Target, a GH16 domain-containing protein: MTADSSKSTPITYSPAATGATWSALGKSLVWAEEFDAPIEWGAKWVGDRTSAYRYANHNPDDNKLDWLDPGCVTVSGGVATFTATPAAHTLESGLQAWRTGLLTTEYTAEGFQVRTGDCAEIRLRLPSGNGAWPALWTWKDGGNEVDTFEYHPDNPHLLELSNHVNDACTYYTDAHAVVPGRWVTIASHYGEHCVDWYVDGRRVFRDGTGVGGDWSAYLILNLSLCAGAYHPAPSAPGPVTFAVGHLRVYR

Starting minibinder: KRITIEVDPEKNIMTIRVSPSPDDEDDENAVDLEYKVGPSDDPNTPKKVVIPGDIKDRNVVRYILRKRFGKHLNEELVEKIVDAIFATMELLNQ

Computed backbone of the complex, before any changes:
């Protein structure tokens, strides 16, 4: 044995870019999920429902195949893996559902919400499988949605960076930083007058609208599956996977 | 480069601004394109789409037009707009 096999390679993001940004803005860590321990179901995360889905645990809308199951999110070696496979359910659309993972702070004992001025930072590995649709986003009371990112591997170098508070949508393309199977750090600052998005510590977009002064929302981190409109559906019975190293909020 | 796409739902006009600056959509060398588009009652149509960065793949721009503005557009107009955007970006590279 020529290497220390008792250690996993840790999830690494570029600390010179992201850590310096938040400290320079006078922000401190106020909430984090490091995925170093089993998921605290009920206390910190709920994974069997979201108010964003028409039927709470599944959604036949929005080009999705999702049927939520907390067992689809597993933690090992400092990494959460979301694993989606075909489910034995038929959606209201007539399509076969896929069981998949979602983590929301809604319905939890902690009830954590991001609010105006917060920075959310995620370290993740972009999926490569057709049909994968990972996202980090916000939701409250039928709205307050900001997408820190959405990604579809069939557009391999493209992120969607949306502020739905004011019906804005941004696409960022970067063949260097945004690559299937590569780890990347993505962040958003929920400013009163501007939402800023960061990729590997560089601001890549600033909108001109922000979220307003009294905005708050629950976090959602999930792997959706595409139903086939605009993006291919999964082409094999699975699994489709997505990996996350951390999610941190600075205030 | 930066591409900014907006639809005025009262006038049914799509305005596309192609800026040579990734950080400034109002660069003095930015070029505006305008197209008359169809009406839409789709509440999910965004008011504004921004594409900052180095856009080389025509299929990505085509995909964005179809996904976000497809209710305003037919396929002939989509291809016309894609061609115009890339011709404009080529002109700005000179």
């Amino acid at each position: 044995m020529t290497a220390d096999s008792s250690k996993s390679t840790p999830i690494t993001y570029s600390p010179a870019a992201t850590g310096a940004t938040w400290s320079a803005l006078g922000k401190s860590l106020v909430w984090a999920e490091e995925f170093d321990a089993p998921i605290e179901w009920g206390a910190k995360w709920v994974g069997d429902r979201t108010s964003a889905y028409r039927y709470a645990n599944h959604n036949p809308d929005d080009n999705k195949l999702d049927w939520l199951d907390p067992g689809c999110v597993t933690v090992s070696g400092g990494v959460a893996t979301f694993t989606a496979t075909p489910a034995a359910h038929t959606l209201e659309s007539g399509l076969q559902a896929w069981r998949t993972g979602l983590l929301t702070t809604e319905y939890t004992a902690e009830g954590f919400q991001v609010r105006t001025g917060d920075c959310a930072e995620i370290r993740l590995r972009l999926p490569s499988g057709n049909g994968a649709w990972p996202a980090l986003w916000t939701w409250k009371d039928g709205g307050n949605e900001v997408d820190t990112f959405e990604y579809h591997p069939d557009n391999p170098h493209l992120l969607e960076l949306s502020n739905h508070v004011n019906d804005a949508c941004t696409y960022y393309t970067d063949a260097h930083a945004v690559v299937p199977g590569r780890w990347v750090t993505i962040a958003s600052h929920y400013g009163e007058h501007c939402v800023d998005w960061y990729v590997d510590g560089r601001r890549v977009f600033r909108d001109g609208t922000g979220v307003g002064g009294d905005w708050s929302a629950y976090l959602i981190l999930n792997l959706s599956l595409c139903a086939g409109a605009y993006h291919p559906a999964p082409s094999a019975p699975g699994p489709v996977t997505f990996a996350v190293g951390h999610l941190r909020v600075y205030r | 480069k930066r591409i900014t796409i907006e639809v005025d739902p009262e006038k049914n006009i799509m305005t596309i601004r192609v800026s040579p600056s990734p950080d400034d959509e109002d660069d003095e060398n930015a070029v505006d394109l305008e197209y008359k588009v169809g009406p839409s009652d789709d509440p999910n149509t965004p008011k504004k789409v921004v594409i900052p960065g180095d856009i080389k793949d025509r299929n990505v721009v085509r995909y964005i037009l179809r996904k976000r503005f497809g209710k305003h557009l037919n396929e002939e107009l989509v291809e016309k707009i894609v061609d115009a955007i890339f011709a404009t970006m080529e002109l700005l590279n000179q």

All structures and outcomes described here are computed predictions, and none comes from an experiment.

## Mutant 1: I64→M

I64→M is predicted to be deleterious relative to the starting design. Binder I64, in helix 1, rests against target Y171, whereas the methionine mutant cannot be placed reliably on the target. A longer, more flexible side chain may fit this site less well.

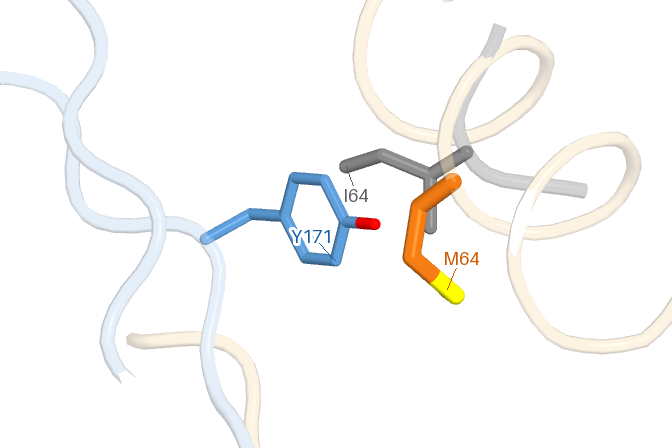
I64→M beside target Y171, with the old side chain in gray, the new one in orange and the target in blue. In every panel, a dashed line is a polar contact in that particular model; a bond that most other predictions lack is treated as absent in the text.

## Mutant 2: K48→F + V78→I

By the score, K48→F + V78→I is far superior to the starting design. In binder strand 4, F48 keeps the backbone hydrogen bonding that lysine makes with target C169 and adds a nonpolar contact with target A168. Binder position 78, in helix 2, has no consistent contact before or after. This mutant alone cannot apportion the gain, and both mutations are carried forward.

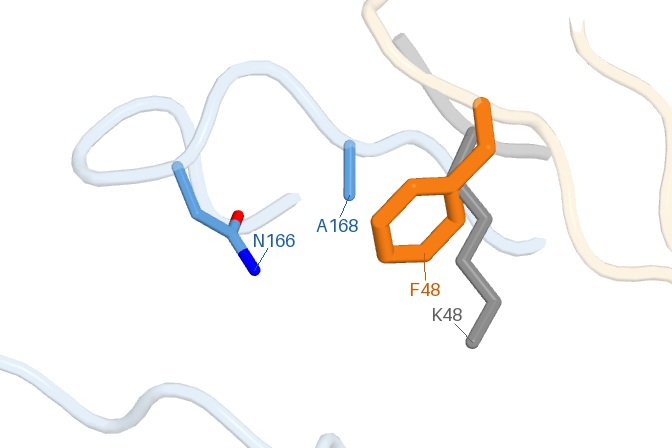
K48→F with target N166 and A168.

## Mutant 3: I64→L

I64→L is far inferior to the best design so far. Where binder I64 lies against target Y171, leucine leaves the complex without a dependable arrangement. The two side chains match in size and are both hydrophobic, so the position of the branch probably matters.

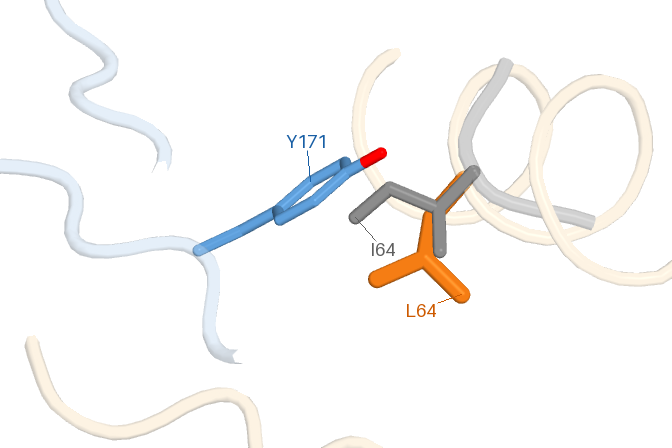
I64→L next to target Y171.

## Mutant 4: F48→K

The reversion F48→K is predicted to be strongly deleterious. Binder K48 forms backbone hydrogen bonds with target D167 and C169 but gives up the contact with A168. Binder K47 gains a salt bridge to target D167, while binder P46 leaves target C169 and binder P52 trades target T170 and F205 for Y171. Because binder I78 remains, this comparison isolates the value of F48, whose ring may help seat the strand.

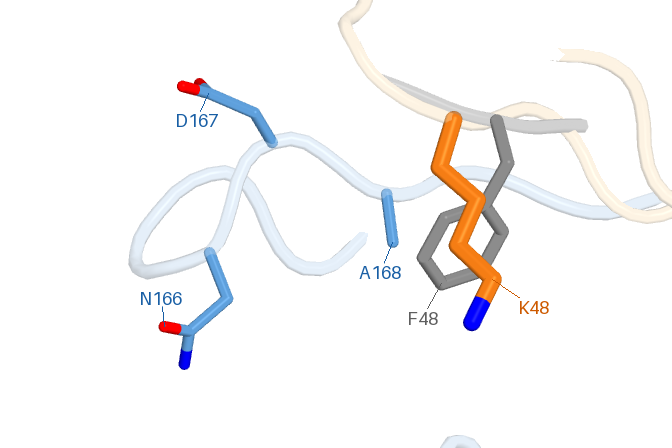
F48→K with target N166, D167 and A168.

## Mutant 5: I64→A

A large deleterious effect is predicted for I64→A. Alanine still reaches target Y171, but binder P52 loses target F205 and binder Y63 loses target L158. Together with the methionine and leucine results, this suggests that the particular shape of isoleucine helps position the surrounding interface.

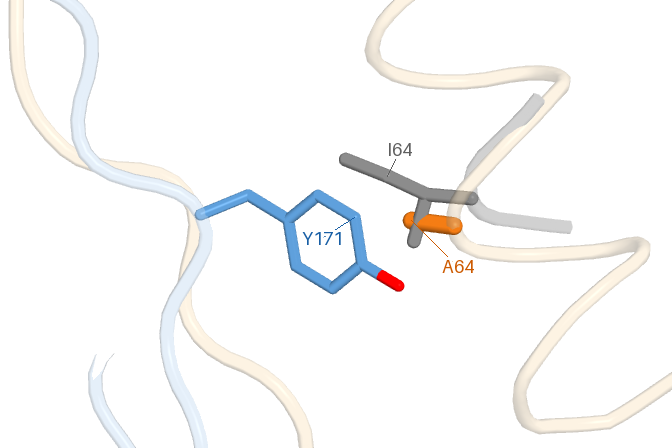
I64→A beside target Y171.

## Mutant 6: Y63→L

Y63→L is inferior by the score. From helix 1, binder Y63 lies against target N155, L158 and H231 and hydrogen-bonds to H231. Leucine, with neither ring nor hydroxyl, retains only the packing against H231, which plausibly explains the decline. Contacts also rearrange around binder strand 4, where P52 moves from target T170 and F205 to Y171 and T173.

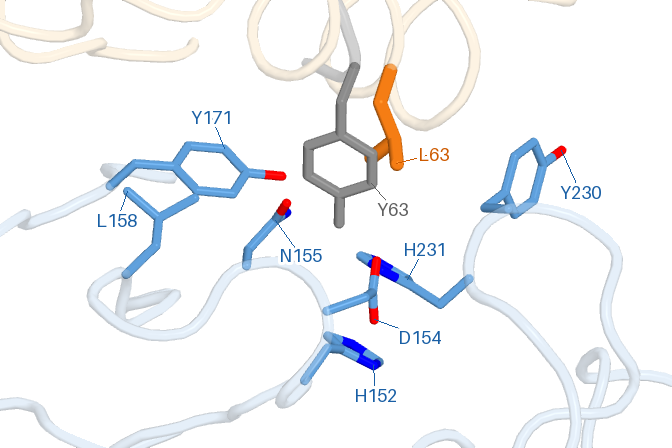
Y63→L among target residues including N155, L158, Y230 and H231.

## Mutant 7: I55→Y

I55→Y is predicted to be highly deleterious. Binder I55, in a loop, only grazes target T173, and tyrosine makes fuller contact there. However, binder P52 loses target F205 while gaining Y172, and binder Y63 loses target N155 and L158. The bulkier residue appears to win a local contact at the expense of the wider fit.

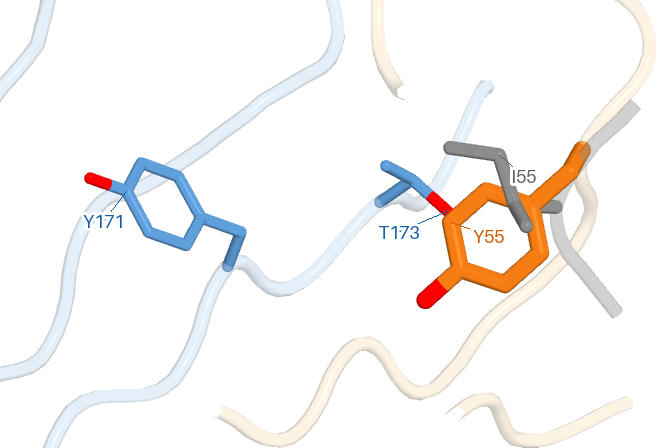
I55→Y with target Y171 and T173.

## Mutant 8: V50→T + H72→L

The pair V50→T + H72→L is far inferior to the best design so far. Like valine, T50 in binder strand 4 pairs with the backbone of target C169 and Y171 and touches F205, and it adds a contact with target T170. Binder position 72, in helix 1, makes no lasting contact in either form. The contacts do not explain the decline. A polar hydroxyl near target F205 could be costly, but H72→L may also be responsible.

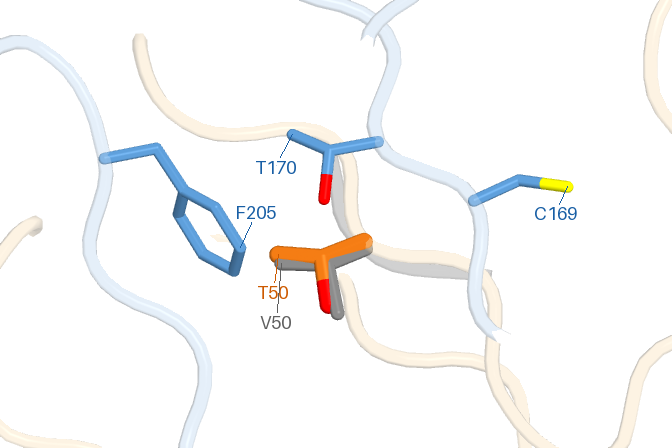
V50→T with target C169, T170 and F205.

## Mutant 9: I51→V + Y63→F

Together, I51→V + Y63→F are predicted to be deleterious. Binder position 51, in strand 4, only brushes target Y171 with either residue. Binder F63 still meets target N155 and H231, but exchanges L158 for Y230 and lacks tyrosine's hydrogen bond to H231, which now bonds to binder K67. The missing hydroxyl is a plausible cause, although the two mutations are not separated.

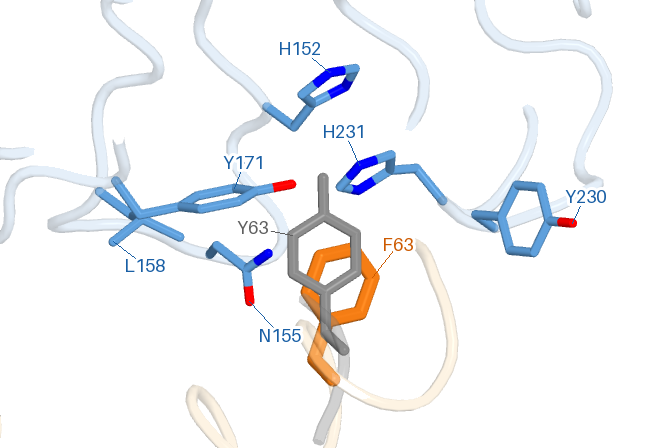
Y63→F among target residues including N155, L158, Y230 and H231.

## Mutant 10: V50→F

V50→F is predicted to be beneficial and is carried forward, joining F48 and I78 in the best design so far. Backbone pairing with target C169 and Y171 persists. Whereas valine packs only against target F205, phenylalanine spans A168, T170 and F205. Binder F48 also gains backbone hydrogen bonding with target D167. The larger ring probably covers this face of the target's strands more completely.

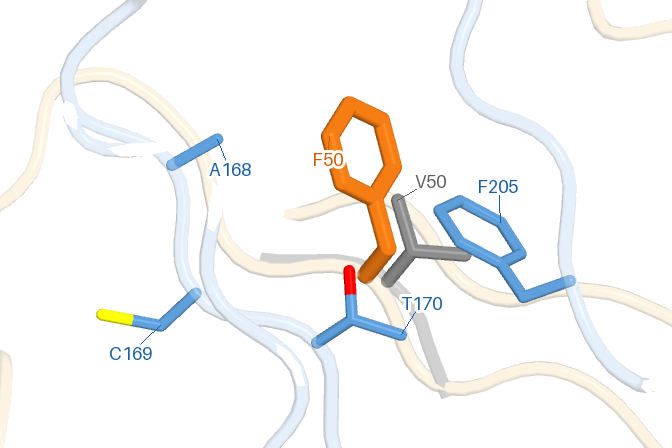
V50→F with target A168, C169, T170 and F205.

## Mutant 11: F50→L + R66→K

By the score, F50→L + R66→K is far inferior to the best design so far. The binder shifts, and its L50 touches only target Y171, without the backbone pairing or broad packing of F50. Binder K47 now pairs with target C169, which suggests that the strand has slipped out of register. In binder helix 1, K66 loses the marginal contact of arginine with target Y230. Position 50 is the likelier cause, but it is not isolated.

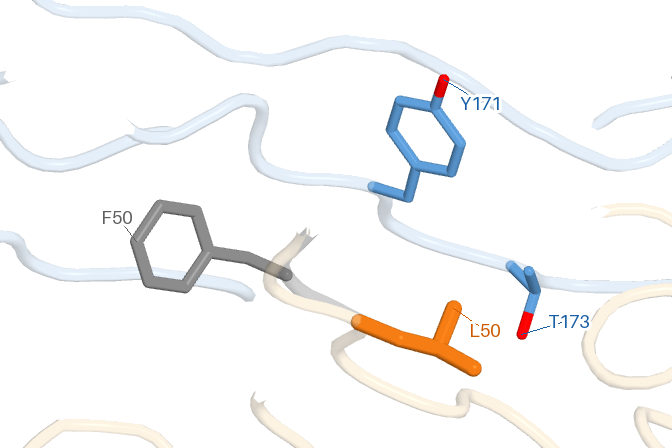
F50→L with target Y171 and T173, the previous binder superimposed on the mutant's pose.

## Mutant 12: P46→Y + F50→L

The prediction for P46→Y + F50→L is strongly deleterious. Beforehand, binder loop residue P46 sits against target C169, and binder F50 covers target A168, T170 and F205. The mutant has no trustworthy placement, so its contacts cannot be read. Losing the rigid proline, the aromatic ring or both could unsettle the strand pairing.

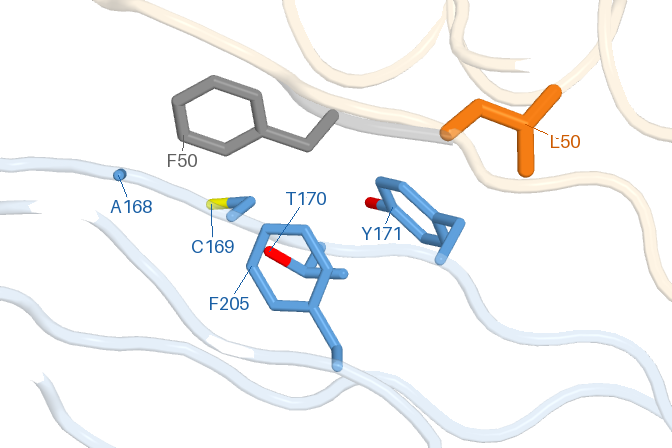
F50→L superimposed on the earlier design's pose, with target A168, C169, T170, Y171 and F205.

## Mutant 13: K47→R + R66→T

K47→R + R66→T is inferior by a wide margin. Binder loop residue K47 packs against target D167 and hydrogen-bonds to its backbone, whereas arginine merely skims D167 and C169. Binder position 66 stays in marginal contact with target Y230. Binder F48, F50 and Y63 also lose their respective contacts with target D167, A168 and L158. Keeping a positive charge at position 47 does not preserve the interface here, though either mutation may be responsible.

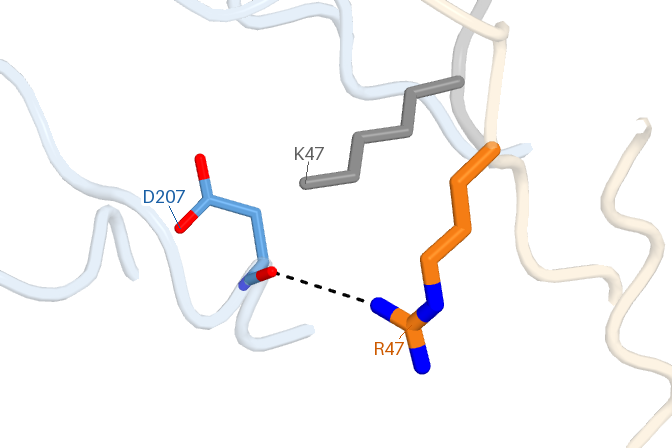
K47→R with target D207, the previous binder superimposed on the mutant's pose.

## Mutant 14: K47→P + V60→A

K47→P + V60→A is predicted to be severely deleterious. In the best design so far, binder K47 pairs with target D167 and binder V60, in helix 1, rests on target L158. No reliable complex emerges for the mutant. Proline restricts the backbone and lacks an amide hydrogen, while alanine offers less nonpolar surface, so either change could contribute.

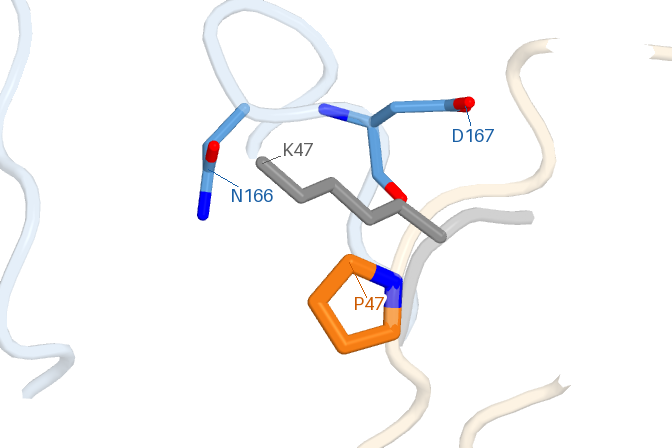
K47→P superimposed on the earlier design's pose, with target N166 and D167.

## Mutant 15: Y63→I

Y63→I is inferior to the best design so far. Tyrosine's packing against target N155, L158 and H231 and its hydrogen bond to H231 give way to glancing contacts with N155, Y230 and H231. As with the leucine and phenylalanine mutants, the result suggests that this partly polar site suits a ring bearing a hydroxyl.

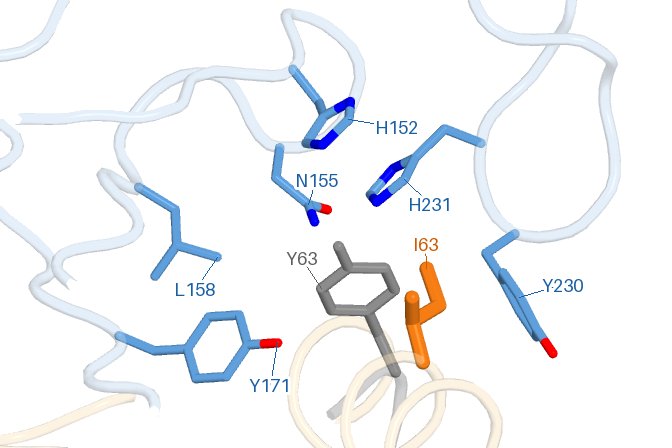
Y63→I among target residues including N155, L158, Y230 and H231.

## Final design and target preferences

The best design overall is mutant 10, which carries K48→F + V50→F + V78→I and is far superior to the starting design by the score.

Final sequence: KRITIEVDPEKNIMTIRVSPSPDDEDDENAVDLEYKVGPSDDPNTPKFVFIPGDIKDRNVVRYILRKRFGKHLNEELIEKIVDAIFATMELLNQ

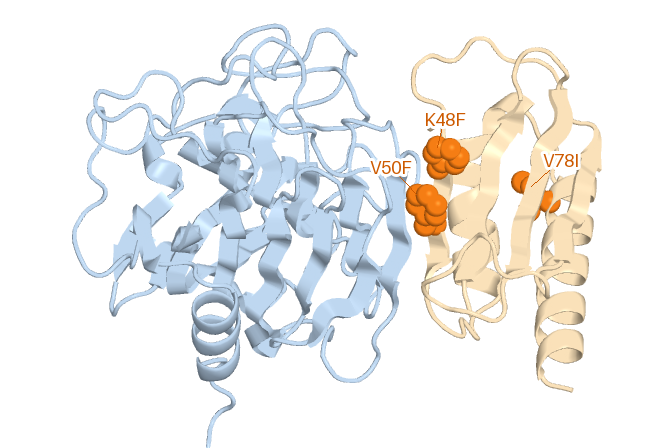
The whole final complex, with the target in pale blue, the binder in pale orange and the side chains that differ from the start as orange spheres.

The final interface is predicted with confidence. Binder K47, F48 and F50 hydrogen-bond along the target backbone at D167, C169 and Y171. Binder helix 1 packs alongside, with K67 and R68 forming salt bridges to target E160. In addition, binder R2 contacts target F205, and binder D23 forms a salt bridge with target R203. No mutant alters these last four binder residues, so their contributions remain untested.

The predictions favor a binder strand that pairs with the target's strand and presents phenylalanine at positions 48 and 50, covering target A168, T170 and F205. On the helix, they favor tyrosine at 63, reaching target N155, L158 and H231, and isoleucine at 64, against target Y171. They disfavor lysine at 48, tyrosine at 55, leucine or isoleucine at 63, and methionine, leucine or alanine at 64. Paired mutations argue more tentatively for keeping binder P46, K47 and V60, and for avoiding threonine or leucine at 50 and phenylalanine at 63. Added bulk is favored where it extends the existing packing without displacing neighboring contacts.